Q: Here is the target, a MarR family transcriptional regulator from Bacilli: MANSLSKPERQKLATWFRMVRFINQSNNHSNDFLKQFGLTVSQFDMLNQILLHQPLTQKELAEHLIISKGGISQMVKKLEDNGWITREKKATQKYLTLTLAGQQLMDKCQLQQARFQAAMFDGLSADENEALAQIVRKLNNQLKEKGVVHYVE

And here is the starting design, a 91-residue minibinder: SEEEKEEMAKKASDLFMKAFKLTLQLYQMKSDIEAAGDNSEEAQKKLKKINAMLEVLYDQLEFLQNAETHKEILKEAKKELAKVEKQMKEN

Modelled complex:
Amino acid sequence: MANSLSKPERQKLATWFRMVRFINQSNNHSNDFLKQFGLTVSQFDMLNQILLHQPLTQKELAEHLIISKGGISQMVKKLEDNGWITREKKATQKYLTLTLAGQQLMDKCQLQQARFQAAMFDGLSADENEALAQIVRKLNNQLKEKGVVHYVE
Amino acid sequence: SEEEKEEMAKKASDLFMKAFKLTLQLYQMKSDIEAAGDNSEEAQKKLKKINAMLEVLYDQLEFLQNAETHKEILKEAKKELAKVEKQMKEN
Repeated sequence: MANSLSKPERQKLATWFRMVRFINQSNNHSNDFLKQFGLTVSQFDMLNQILLHQPLTQKELAEHLIISKGGISQMVKKLEDNGWITREKKATQKYLTLTLAGQQLMDKCQLQQARFQAAMFDGLSADENEALAQIVRKLNNQLKEKGVVHYVE
Repeated sequence: SEEEKEEMAKKASDLFMKAFKLTLQLYQMKSDIEAAGDNSEEAQKKLKKINAMLEVLYDQLEFLQNAETHKEILKEAKKELAKVEKQMKEN
């Protein structure tokens, strides 16, 4: 009945938690690393998406974000107050772009953060990294092609 | 006996589900704090406590994933989950 998880189900969920734990710890370490630039990993993600896709609306920004999905309006205001982004009115819409200060900040930290994040995989051999990539790709393809019946909704 | 094995499996499942639910609640609390953009020392202390509680829950999920967990392991898991739950209510 739906009141009990089987052992195989618990083992699969434990695998899911191992992946979630890795991402959470990765983000914690990135937050510590990015403190030297005055940034959190969520702020970095937002600035990086603006850098890559500017000019863009706030709705478009939300579609690109990798790490933070909530509180976008509050974070945009904070980045604007810090002087890193600005709004530009074009016809009937407002578009986000980096200021000169925001661009200079990203020039300093974008590659360093990318290298820091890549280094989190240094404990894997090349073969292990490729095997992990293939396993994750297989899971993602399965979600796209077959759909997953959610047991929580 | 078969009856005892079924009771242990159900207890393990119940504790696993409790740990799973607490983990999701802690991630929601973490997400809410991060979405607010609050970088104060108070917010950082809360995040540190949440991360510590998450580490306890990860350990319990590792212990509970198997159906044939010994009674002492289940008793310890129940104790650790109760501690986390109390800490969540106090913060």

Where do they meet?

A: Two binder helices lie along the target's N-terminal loop and the helix after it. There the target offers a hydrophobic strip of L5, L13, F17 and V20, flanked by positively charged R10, R18 and R21 and polar Q11, N24 and N28. All structures and binding outcomes here are computed, not measured.

Q: Frankly, is F20→M bad news for binding?

A: No, good news: predicted binding rises. Binder F20, in helix 1, rests against target F17, while methionine reaches both F17 and L13. Its flexible chain probably fits this hydrophobic patch better than a rigid ring. This mutant becomes the best design so far.

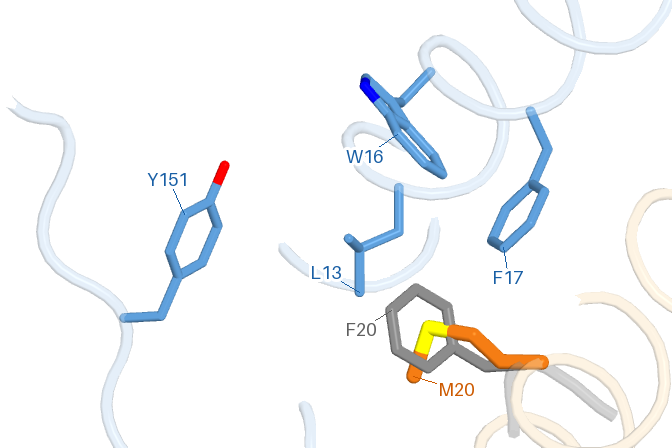
F20→M beside target L13, W16, F17 and Y151, with the old side chain gray, the new one orange and target residues blue. Dashes in these pictures mark polar contacts in a single prediction; some don't hold up in repeat predictions, and the text doesn't count them.

Q: In short, what is the expected effect of S13→F?

A: It is expected to diminish binding greatly. Binder S13, in helix 1, nestles against target S4 and L5 and hydrogen-bonds to the L5 backbone. With phenylalanine, the binder cannot be placed reliably on the target, which suggests there is no room for a ring beside this loop. Serine stays.

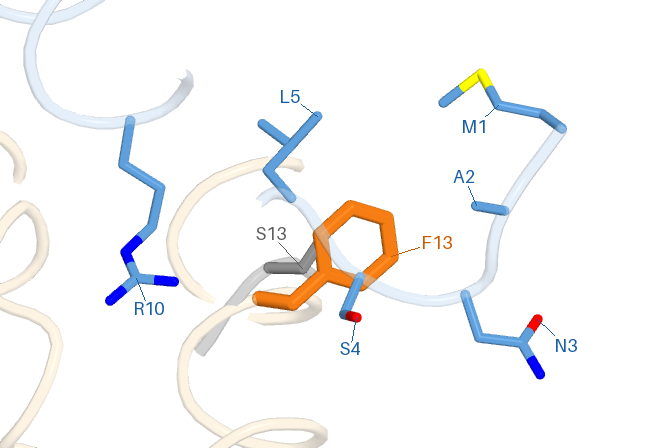
S13→F with target residues including N3, S4, L5 and R10.

Q: Is it true that Y58→Q would leave binding unaffected?

A: No, binding is predicted to rise. Both side chains lean on target R21 from binder helix 2, and binder E55 loses its hydrogen bond to target Q25, so the contacts do not explain the gain. The best design so far now carries F20→M + Y58→Q.

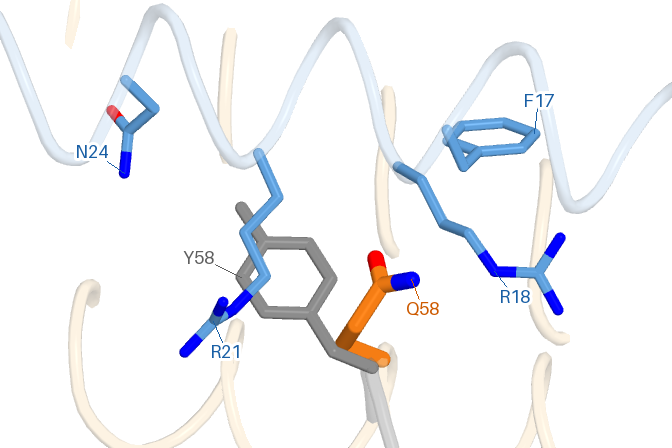
Y58→Q near target F17, R18, R21 and N24.

Q: Up, down or flat: binding after Q65→E?

A: Flat, by prediction. In binder helix 2, either residue lies against target Q11 and A14, and the hydrogen bond to target R18 becomes a salt bridge. The cost of stripping water from a charge may cancel the added attraction. Glutamine is kept.

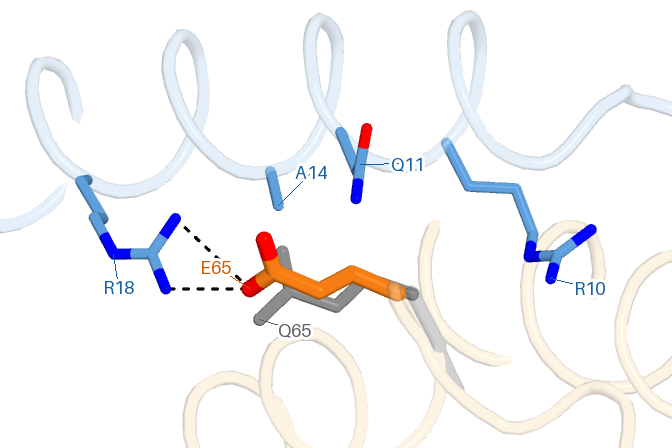
Q65→E among target R10, Q11, A14 and R18.

Q: If the best design so far acquires Y27→Q, which way would binding move?

A: Sharply downward, the predictions say. Binder Y27, in helix 1, covers target V20 and N24, which glutamine only grazes. Binder K30 also loses its hydrogen bond to target N24, although binder Q58 gains contact with target F17. A polar amide may be a poor neighbor for the target's valine. The mutation is dropped.

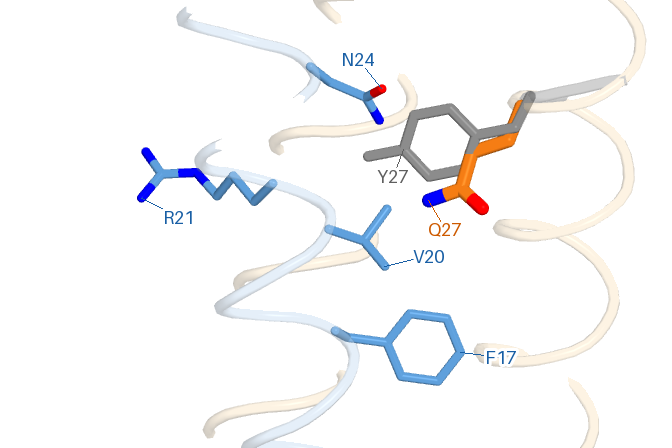
Y27→Q facing target F17, V20, R21 and N24.

Q: How does N51→T change binding?

A: It leaves predicted binding as is. Binder N51, in helix 2, only brushes target N24 and N28, and threonine makes no lasting contact, so there seems little to lose. Asparagine remains.

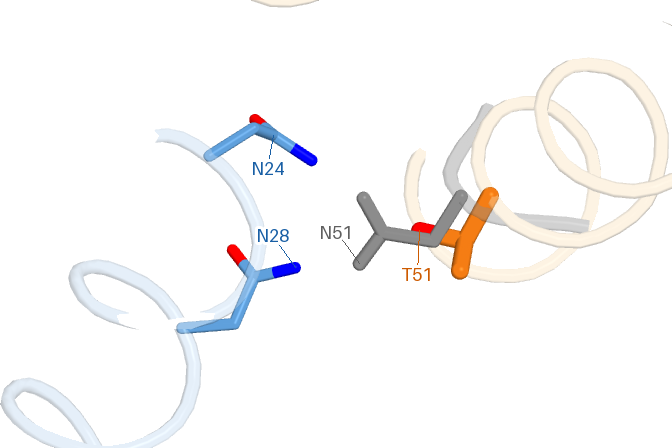
N51→T with target N24 and N28.

Q: Plainly, is E62→R + L64→Q bad news for binding?

A: Yes, predicted binding suffers badly. In helix 2, binder E62 forms a salt bridge with target R18, whereas arginine hardly meets it and brings a like charge. Binder position 64 keeps its backbone hydrogen bond to target R10, and binder E55 regains its bond to target Q25. Charge reversal is a plausible cause, but neither mutation is tested alone, and neither is kept.

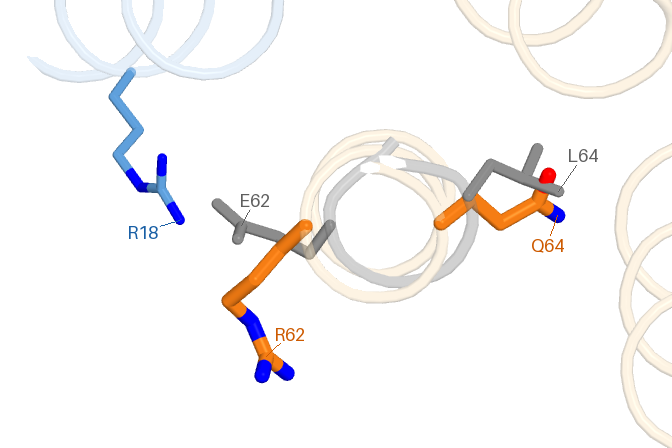
E62→R + L64→Q with target R18.

Q: Briefly, what effect should I expect from F16→I?

A: Expect a large loss of binding. Isoleucine still touches target L5, R10 and L13 from helix 1, as binder F16 does. However, binder M17 loses target L5, binder L24 loses target F17, and the backbone of binder L64 lets go of target R10. New hydrogen bonds, from binder E34 and E55 to target N31 and Q25 respectively, apparently cannot compensate. The ring may seat this end of the interface, and it stays.

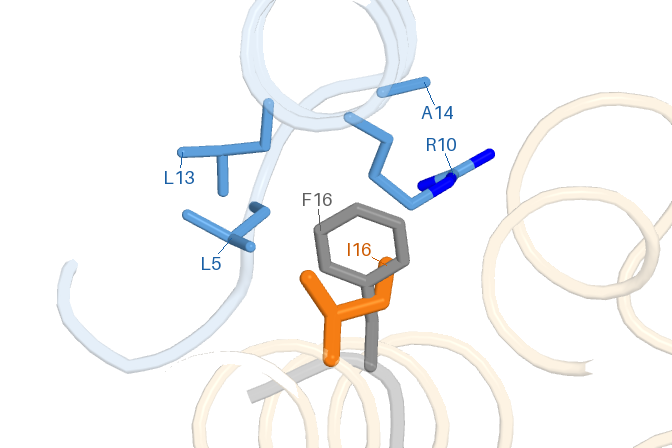
F16→I amid target L5, R10, L13 and A14.

Q: Would N66→D leave binding unaffected?

A: Yes, essentially unaffected in the predictions. At the end of binder helix 2, aspartate keeps the hydrogen bond to target Q11 but gives up asparagine's contact with target K7, which therefore looks dispensable. The mutation is not carried forward.

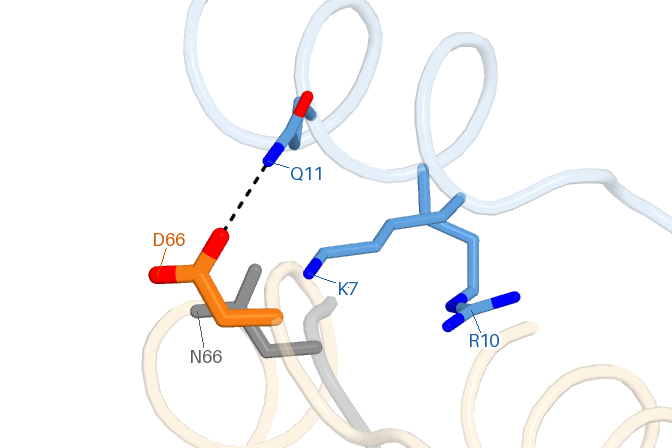
N66→D near target K7, R10 and Q11.

Q: Binding after S13→D + F16→L: up, down or flat?

A: Far down, as modelled. Binder S13 normally holds the target loop at S4 and L5, while binder F16 fits against target L5, R10 and L13. The mutant has no trustworthy bound arrangement, so its contacts are unknown. A charge beside the loop, the missing ring, or both could be responsible. Both mutations are discarded.

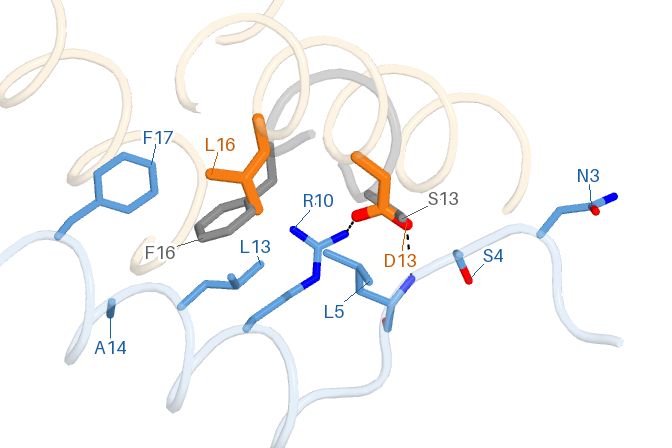
S13→D + F16→L with target residues including S4, L5, R10 and L13.

Q: Suppose the best design so far takes on A36→H. Where does binding go?

A: Probably nowhere; the prediction stays flat. At the end of binder helix 1, alanine and histidine alike only skim target Q74, suggesting a position too peripheral to matter much. Alanine is retained.

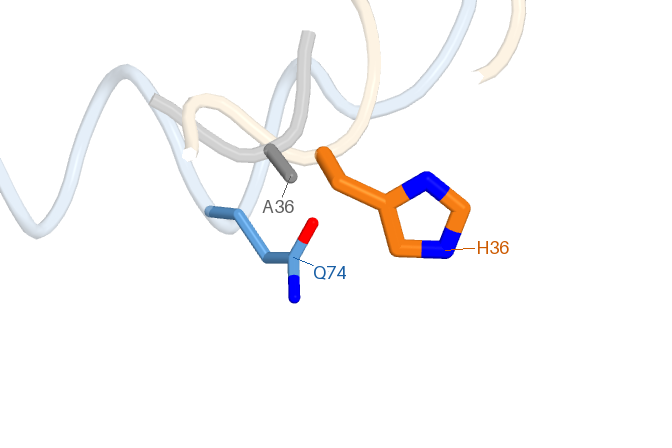
A36→H beside target Q74.

Q: Explain briefly how Q58→Y + E62→D changes binding.

A: It erodes predicted binding. Binder position 58 still meets target R21, the shorter aspartate still forms a salt bridge with target R18, and binder E55 recovers its hydrogen bond to target Q25. Restoring tyrosine undoes an earlier gain, which could account for the decline, so aspartate's own effect is unclear. Neither is adopted.

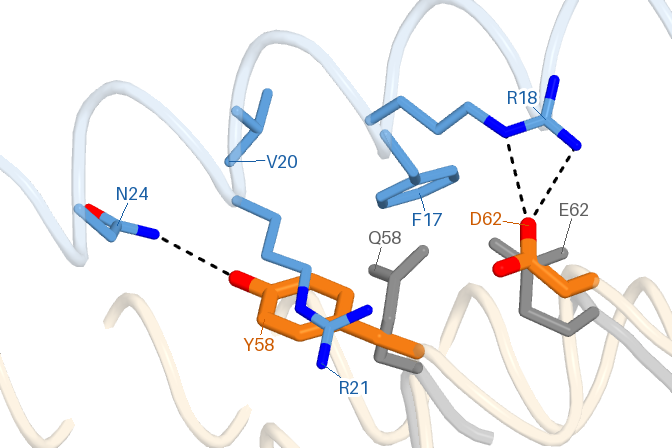
Q58→Y + E62→D along target F17, R18, V20, R21 and N24.

Q: Honestly, is S13→A bad news for binding?

A: No, the predicted news is neutral. Alanine loses serine's contact with target S4 and its hydrogen bond to the target L5 backbone, making only glancing contact with L5 and R10. Alongside the phenylalanine result, this suggests that small size matters more here than the hydrogen bond. The design keeps serine.

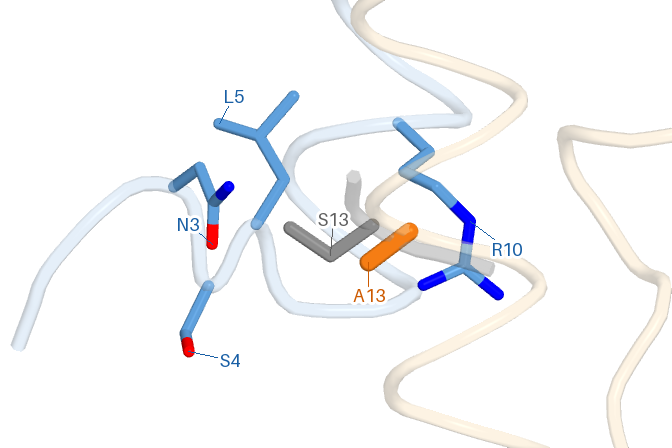
S13→A next to target N3, S4, L5 and R10.

Q: For my report, what is the expected effect of Y27→F + N66→S?

A: It is expected to weaken binding severely. Phenylalanine preserves tyrosine's contacts with target V20 and N24 but lacks the hydroxyl. Serine loses the hydrogen bond to target Q11 and scarcely reaches K7, R10 or Q11, while binder G37 gains a backbone hydrogen bond to target K78. The lost bond may matter, but the two mutations cannot be separated. Both are left behind.

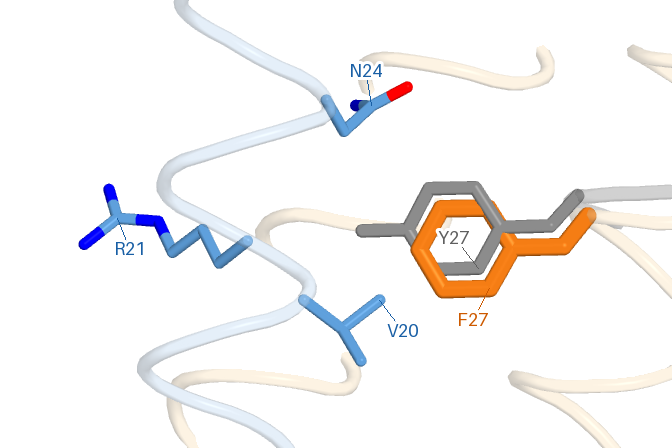
Y27→F, one mutation of the pair, with target V20, R21 and N24.

Q: Is it true that Y27→L + Q58→F would leave binding unchanged?

A: No, computed binding rises. Leucine touches target V20 and N24 more lightly than tyrosine, but binder F58 adds target V20 to glutamine's contact with R21. Binder D59 and E68 gain salt bridges to target R21 and R10 respectively, and binder E55 bonds to target Q25 again, while binder A67 loses a backbone hydrogen bond to target R10. The new ring may take over covering the valine, though the credit belongs to the pair. Both are kept.

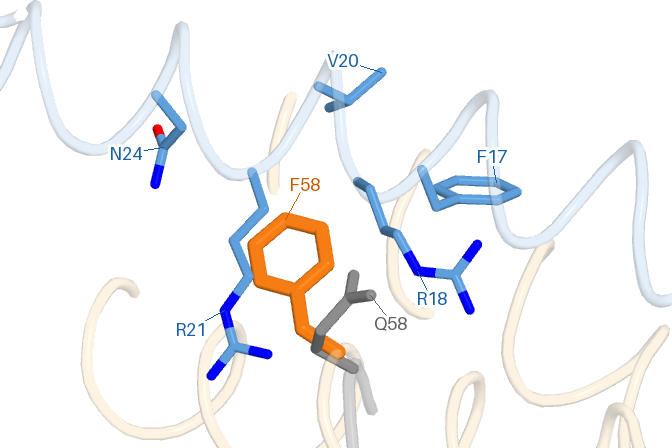
Q58→F, one mutation of the pair, with target F17, R18, V20, R21 and N24.

Q: Which design is best overall?

A: The one carrying F20→M + Y27→L + Y58→F relative to the start. It is predicted to bind far better than the starting design, with a confidently modelled interface. Its sequence is: SEEEKEEMAKKASDLFMKAMKLTLQLLQMKSDIEAAGDNSEEAQKKLKKINAMLEVLFDQLEFLQNAETHKEILKEAKKELAKVEKQMKEN

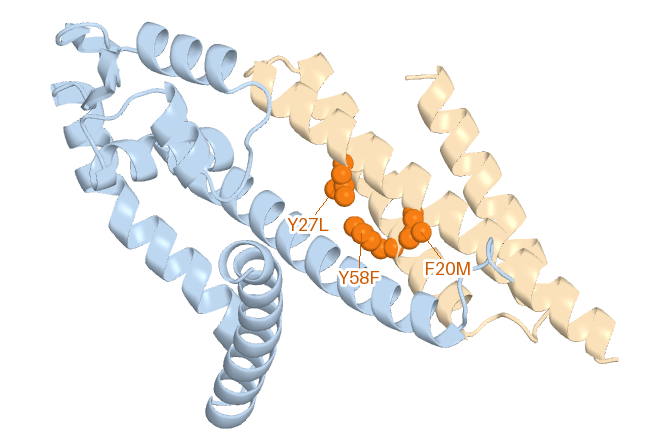
The whole complex, with the target pale blue, the binder pale orange and the side chains changed by F20→M + Y27→L + Y58→F as orange spheres.

Q: So what does this target want from a binder?

A: On binder helix 1, the predictions favor a small residue at 13, serine or alanine, beside the target's loop. They favor phenylalanine at 16, against target L5, R10 and L13, and methionine at 20, over target L13 and F17. Binder T23, L24 and L61 complete the cover of target F17. Near target V20, leucine at binder 27 with phenylalanine at 58 is the best combination tried.

Along helix 2 and the following loop, the favored design answers the target's arginines with acids: binder E62 for target R18, binder E55 and D59 for target R21, and binder E68 for target R10. Glutamine or glutamate serves at binder 65, and asparagine or aspartate at 66 supplies a hydrogen bond to target Q11. The mutations tried at binder 36 and 51 make little difference.

The predictions argue against bulk at binder 13, isoleucine at 16 and glutamine at 27. They also strongly disfavor E62→R + L64→Q, S13→D + F16→L and Y27→F + N66→S, though these can be judged only as pairs.